Scientist: The target is the ribosomal silencing factor RsfS from Treponema: MSANGAASAVAEALCDARAEDVCVFDVSARCGWADFAVVATVPGLLHGTHRLVCEQAARFGLREVHRKKRGLCEEQWRVLDFGSILVHLMSAQARAFYDLDRLWQDCLVAR

The starting nanobody, numbered sequentially along its chain, is: EVQLVESGGGLVQPGGSLRLSCAASGFTISDSFMSWVRQAPGKGLEWIGRIYDDGEINYNPSLESLVTISRDNSKNTLYLQMNSLRAEDTATYYCARIVWPLGDPYDPYEVYWGQGTTVTVSS

Predicted starting complex, target first:
């Protein structure tokens, strides 16, 4: 199964769980180890959405690699590293401040 | 050395106006992605708006009617004009420079913060 399939499935699950502005970005040209970044705005607490993403990634044989987080507490921004895909779960405030949509605007994958 | 110094805070009555300044040194603000952020006592950070290097400005929709961002490139200074101030606008206001260094989609940013300037809206 391709990393594109895993990223798409995670994005669909996030939309179904009422995450907002769910986007998939092909970051493979910018990074030697990850192919896709999924970015979603999550209203409220991130814990349930974090678990949902882990469940979806597991269907593709992907397991989370834990990393030290820089710059934000886990309640505003979580980055979930599954190797070939990364999932950014962000509050609306974090999403607006960091503007990953502008950073990766040329990498957007149509869904 | 990158430095950002906010000024212009103080005590203001409800309904009043205030202009905050952010003097930048060590880089050129017209080549940069600059933001205003505030933190009310006991609350998390709230993004106010940003100005891009090309001059495009985006605002937090909840604050758009109250604020205007501008810059003076000859003074290397970013401004935040605030109008019709309310008690809930009491906060420390920060300017920030966001830099997107190469190629780490896990941690794509460096953020340079000022020390902040405090605005108190009270009768």
């Amino acid at each position: 199964m391709s990393a594109n399939g895993a990223a798409s499935a995670v994005a669909e699950a996030l939309c179904d769980a009422r995450a907002e502005d769910v986007c998939v970005f092909d970051v493979s040209a910018r990074c030697g180890w990850a192919d896709f970044a999924v970015v979603a705005t999550v209203p409220g607490l991130l814990h349930g959405t974090h678990r949902l993403v882990c469940e979806q990634a597991a269907r593709f044989g992907l397991r989370e690699v834990h990393r030290k987080k820089r710059g934000l507490c886990e309640e505003q921004w979580r980055v979930l590293d599954f190797g070939s895909i990364l999932v950014h779960l962000m509050s609306a405030q974090a999403r607006a401040f960091y503007d990953l949509d502008r950073l990766w605007q040329d990498c957007l994958v149509a869904r | 050395e990158v430095q950002l110094v906010e000024s212009g805070g103080g005590l203001v009555q409800p309904g009043g106006s205030l202009r905050l300044s952010c003097a930048a040194s060590g880089f050129t603000i017209s080549d940069s992605f600059m933001s205003w952020v505030r933190q009310a006592p006991g609350k998390g950070l709230e993004w106010i708006g940003r100005i891009y290097d090309d001059g495009e400005i985006n605002y937090n929709p909840s604050l758009e009617s109250l604020v205007t961002i501008s810059r003076d490139n000859s003074k290397n200074t970013l401004y935040l004009q605030m109008n019709s101030l309310r008690a809930e606008d009491t906060a420390t206001y920060y300017c920030a420079r966001i830099v997107w260094p190469l190629g780490d989609p896990y941690d794509p940013y460096e953020v340079y913060w000022g020390q902040g300037t405090t605005v108190t809206v009270s009768s």

All structures and binding effects here are computed predictions, not measurements.

The first step is L102->Y, in the binder's CDR3. What happens?

Colleague: It is predicted to be tolerated, with no real change in affinity. Neither leucine nor tyrosine keeps a steady contact with the target, so the ring has little to add. Binder D107 loses its salt bridge to target R70, at no apparent cost. The starting design remains the current lead.

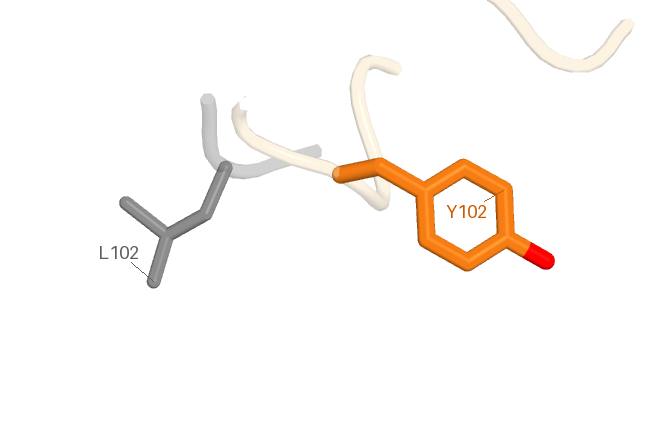
L102->Y, with the old side chain in gray and the new in orange; target residues, blue in the close-ups, are too distant to be drawn here. The close-ups each come from a single predicted structure, whose polar contacts are dashed; the text goes by what most predictions agree on, which may be fewer bonds.

Scientist: What about Y109->N, further along that loop?

Colleague: Predicted affinity is far lower, so the tyrosine stays. It lies against target W77, Y98 and L100 and hydrogen-bonds to the backbone of the last two. With asparagine, the complex cannot be modelled reliably, so I can only infer that a small polar side chain suits this hydrophobic patch poorly.

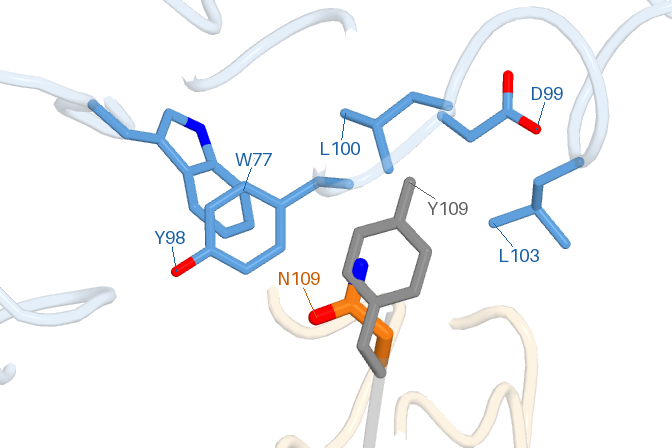
Y109->N, shown with target W77, Y98, D99, L100 and L103.

Scientist: And I98->L, near the beginning of CDR3?

Colleague: That mutation is predicted to be advantageous, and it gives us a new current lead. Isoleucine touches only target F97, whereas leucine also reaches target Y98. The two are the same size, so moving the branch point outward probably improves the fit against these rings. The gain comes even though binder Y109 loses contact with target W77.

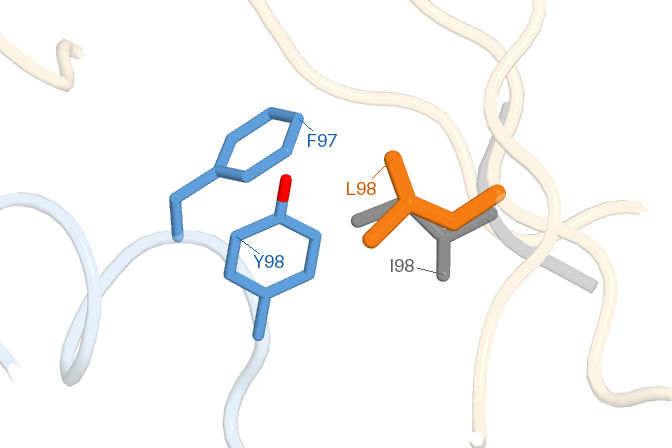
I98->L beside target F97 and Y98.

Scientist: With that leucine in place, how does Y109->V fare?

Colleague: Predicted affinity is higher, and valine is carried forward. Before this step, the tyrosine touches target Y98, L100 and L103 and hydrogen-bonds to the Y98 backbone. Valine keeps only the packing against target Y98, so the contacts don't explain the gain. Taken with the asparagine result, it suggests that nonpolar character matters more here than a large ring or a hydrogen bond.

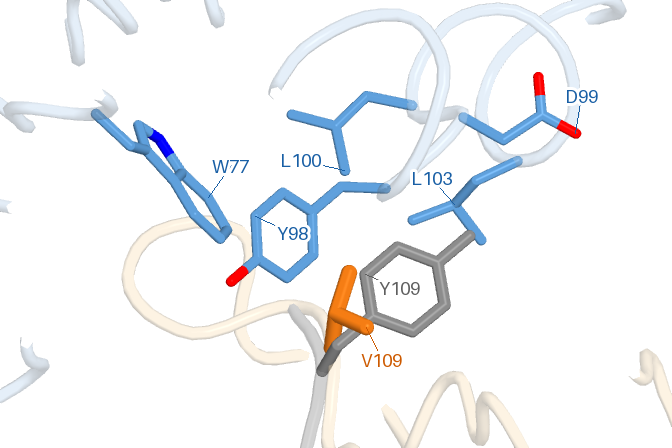
Y109->V among target W77, Y98, D99, L100 and L103.

Scientist: What does N58->Y do in CDR2?

Colleague: It leaves predicted affinity about level, and the current lead keeps its asparagine. That residue has no lasting contact with the target, and tyrosine only grazes target R102. An aromatic ring can stack well on arginine, but this encounter is probably too slight to matter.

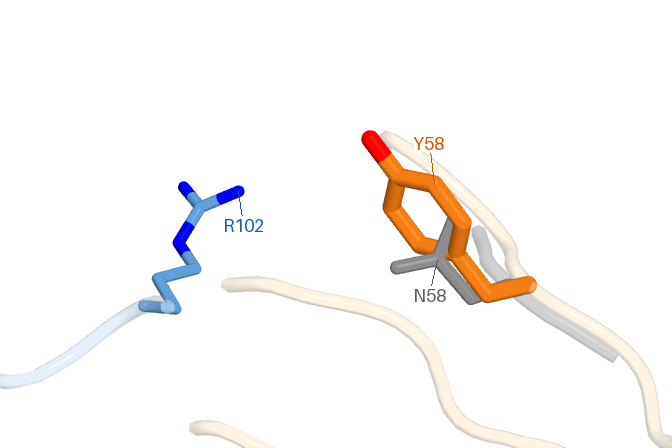
N58->Y with target R102.

Scientist: And S35->R, in CDR1?

Colleague: This step is predicted to be damaging, so serine stays. Serine sits against target F97. Arginine keeps that contact and adds a hydrogen bond to the F97 backbone, but binder R50 loses its own bond to that backbone. The new bond may merely replace an old one, while crowding a bulky positive side chain in near another.

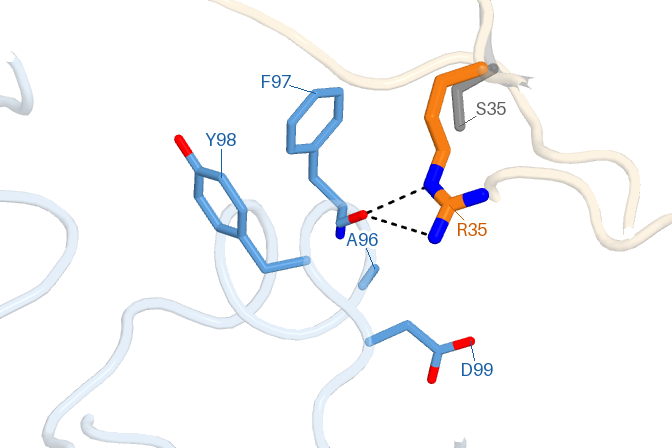
S35->R near target A96, F97, Y98 and D99.

Scientist: Back in CDR3, what comes of L98->F?

Colleague: Lower predicted affinity, and leucine is retained. Phenylalanine touches target F97 and Y98 just as leucine does, but binder A96 loses its contact with target F97. My inference is that the larger ring disturbs the close packing around that residue.

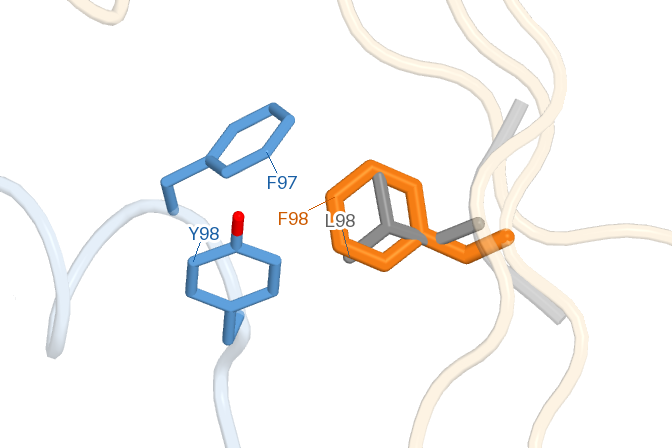
L98->F alongside target F97 and Y98.

Scientist: How about Y52->K in CDR2?

Colleague: It is predicted to be severely damaging and is not kept. The tyrosine hydrogen-bonds to target D99 and rests against target R102. The lysine variant yields no trustworthy bound structure, so there are no new contacts to read. Lysine could in principle pair with the aspartate, but it removes the ring and may be repelled by the arginine.

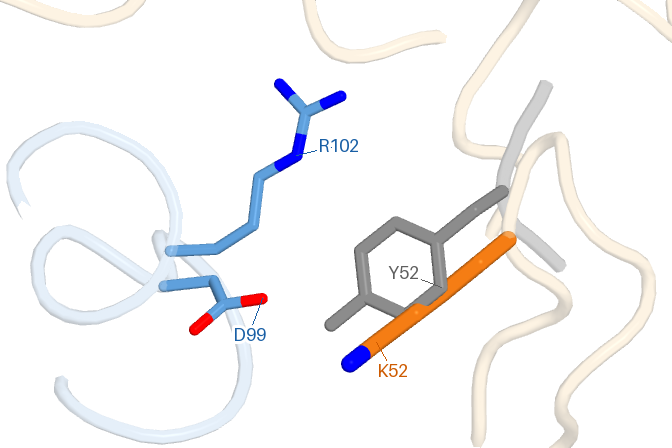
Y52->K with target D99 and R102.

Scientist: Suppose CDR3 gets its isoleucine back, with L98->I?

Colleague: The reversal is predicted to be tolerated, and the current lead stays as it is. Contact with target Y98 goes and contact with target F97 remains, while binder W100 gains a hydrogen bond to the target Y98 backbone. That bond may compensate. Leucine's earlier advantage seems to depend on its surroundings, which now include binder V109.

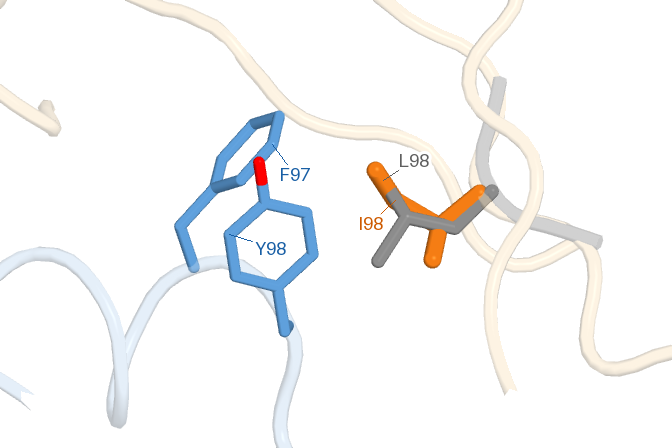
L98->I next to target F97 and Y98.

Scientist: What is the effect of P101->N, also in CDR3?

Colleague: Affinity is predicted to be higher, so asparagine joins the current lead. Neither residue makes a steady contact with the target, but the neighbouring binder L102 now settles against target L103. Proline restricts the backbone, and replacing it may let the loop take a better-fitting shape.

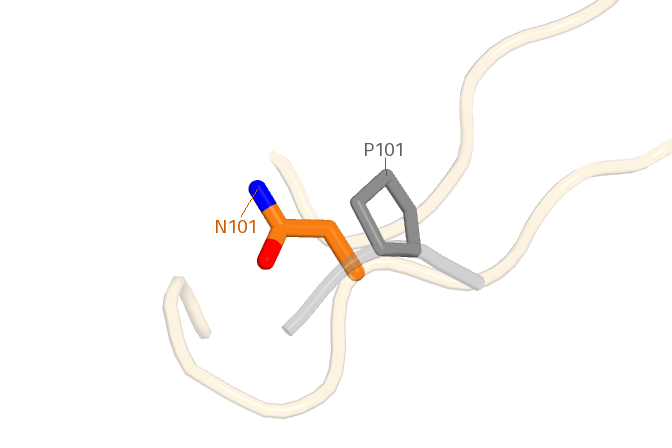
P101->N, with no target residue near enough to draw.

Scientist: Then what about that neighbour, with L102->A?

Colleague: Predicted affinity is essentially unchanged, so leucine stays. Alanine keeps the contact with target L103, adds one with target R30, and hydrogen-bonds through its backbone to target W104. Binder W100 also gains a bond to the target Y98 backbone. These extra contacts bring no net benefit in the prediction, though the result suggests that a large side chain is optional here.

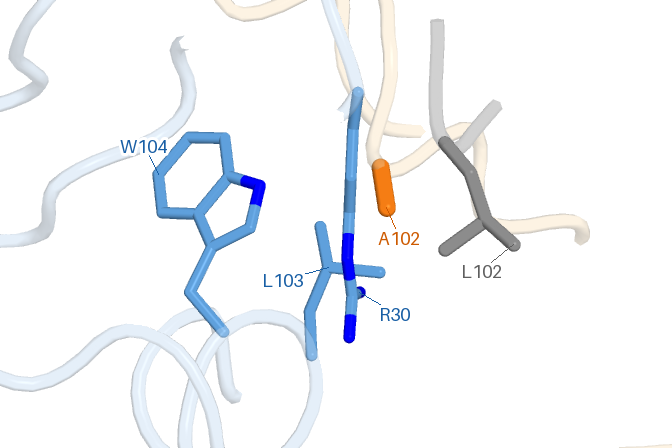
L102->A with target R30, L103 and W104.

Scientist: How does Y106->E, in the middle of CDR3, turn out?

Colleague: It is predicted to be damaging, and the current lead is unchanged. Tyrosine nestles among target W33, R67, V79, D81 and L86. Glutamate gains a hydrogen bond to target H66, but loses target R67 and V79 and puts a negative charge close to target D81. Binder L102 also comes away from target L103. Repulsion and reduced packing probably both contribute.

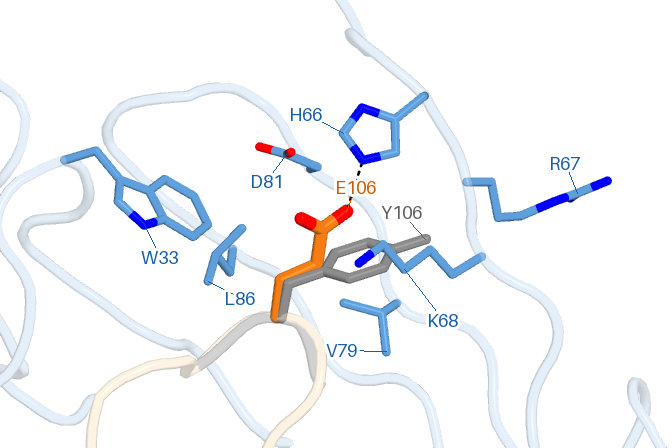
Y106->E amid target W33, H66, R67, V79, D81 and L86.

Scientist: And the shorter acid, Y106->D?

Colleague: Again predicted affinity is lower, so tyrosine stays. Aspartate forms a salt bridge with target R67, but packs against only target W33 and L86, and it too sits near the negative target D81. Both acids point to a site that prefers a broad, uncharged side chain, even with a salt bridge on offer.

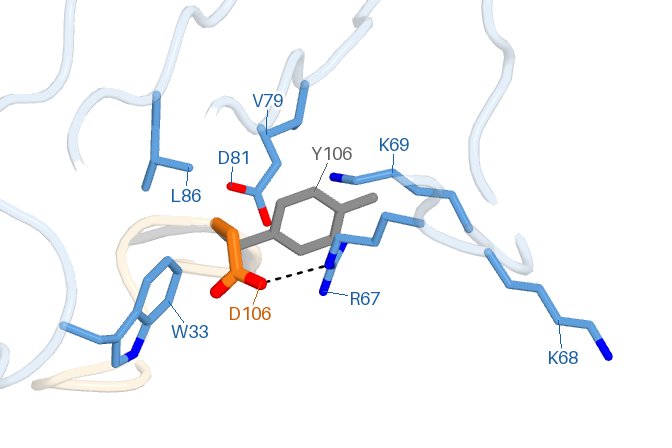
Y106->D amid target W33, R67, V79, D81 and L86.

Scientist: One position earlier, what does P105->T do?

Colleague: The mutation is predicted to be damaging and is left out. Proline contacts target V27, C31, L86 and W104, and its backbone hydrogen-bonds to target H88. Threonine preserves that bond but loses target C31 and L86, and binder L102 no longer meets target L103. The proline ring likely both fills this hydrophobic spot and steadies the loop.

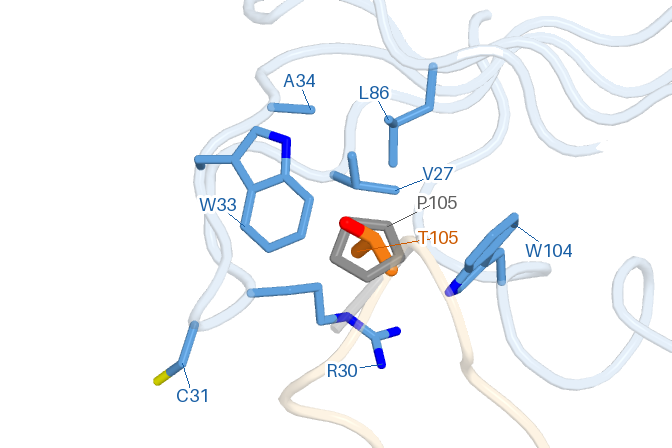
P105->T surrounded by target residues including V27, C31, L86 and W104.

Scientist: What about D107->Q in the same loop?

Colleague: That is predicted to be tolerated, with no gain, so aspartate remains. Its salt bridge to target R70 gives way to simple contact between glutamine and that arginine. The charge pair seems to contribute little, which agrees with its loss in the L102->Y step.

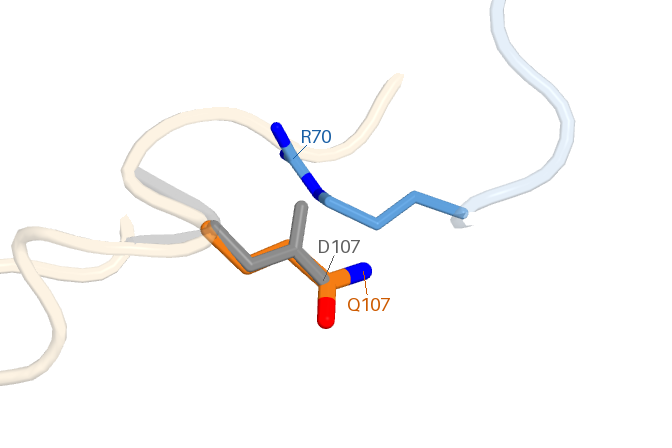
D107->Q beside target R70.

Scientist: And the charge reversal R50->D in CDR2?

Colleague: Predicted affinity hardly moves, and the current lead keeps arginine. That residue lies against target D99, forms a salt bridge with it, and hydrogen-bonds to the target A96 backbone. Aspartate gives up all of this and brings a like charge near target D99. Binder W100 gains a bond to the target Y98 backbone, but the contacts don't fully explain so mild an outcome.

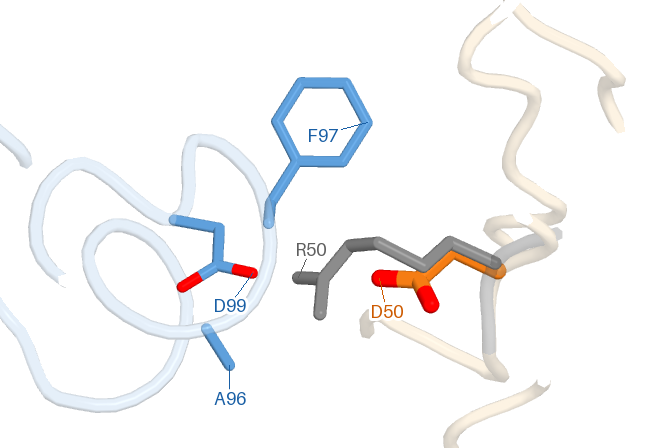
R50->D near target A96, F97 and D99.

Scientist: Staying in CDR2, what happens with Y52->E?

Colleague: Affinity is predicted to be lower, so the mutation is dropped. Glutamate replaces the ring's packing against target R102 with a salt bridge, but binder E56 loses its own bridge to that arginine. The hydrogen bond to target D99 gives way to a meeting of like charges, and a new contact between binder F33 and target R102 does not make up the difference. With opposite target charges side by side, neutral tyrosine probably suits the pair better than either lysine or glutamate.

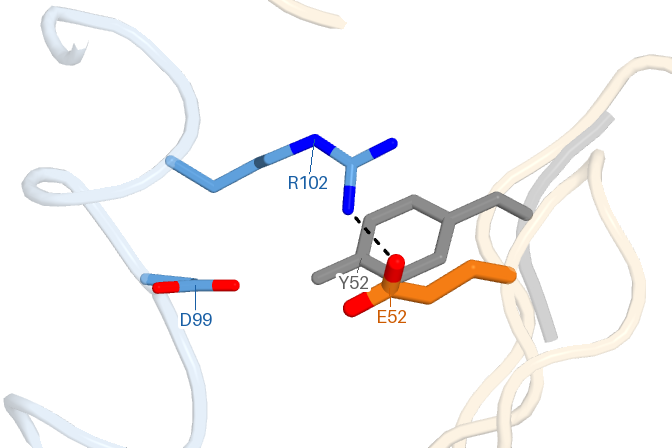
Y52->E with target D99 and R102.

Scientist: Which design is best overall?

Colleague: The one carrying I98->L/P101->N/Y109->V. Its predicted affinity is far higher than the starting design's, and its interface is modelled with confidence. Its sequence is: EVQLVESGGGLVQPGGSLRLSCAASGFTISDSFMSWVRQAPGKGLEWIGRIYDDGEINYNPSLESLVTISRDNSKNTLYLQMNSLRAEDTATYYCARLVWNLGDPYDPVEVYWGQGTTVTVSS

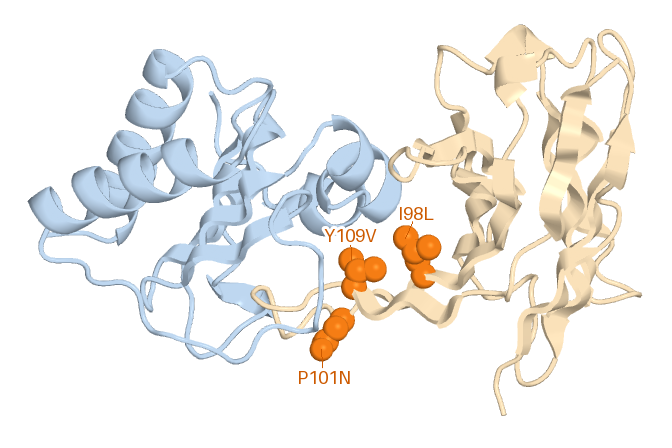
The whole final complex, with the target in pale blue, the binder in pale orange and the side chains of I98->L/P101->N/Y109->V as orange spheres.

Scientist: So what does this target want from a binder?

Colleague: The predictions favor close, largely nonpolar packing around target F97 and Y98. Binder S35, V37, W47, A96, L98, V111 and W113 enclose the first ring, while binder L98, V109 and V111 meet the second. In the binder, that suggests a small residue at 35, a medium aliphatic one at 98 and a compact hydrophobic one at 109. Arginine, phenylalanine and asparagine, respectively, are the ones to avoid.

Binder P105, Y106 and P108 cover a second patch, around target W33, L86 and W104. There the predictions prefer proline to threonine at 105 and an uncharged ring to either acid at 106, while earlier in the loop they prefer asparagine to proline at 101. Facing target D99 and R102, they favor tyrosine at binder 52 over a charge of either sign. Binder positions 50, 58, 102 and 107 accept the substitutions tried, and a new salt bridge is not expected to help when it costs aromatic packing and puts like charges together.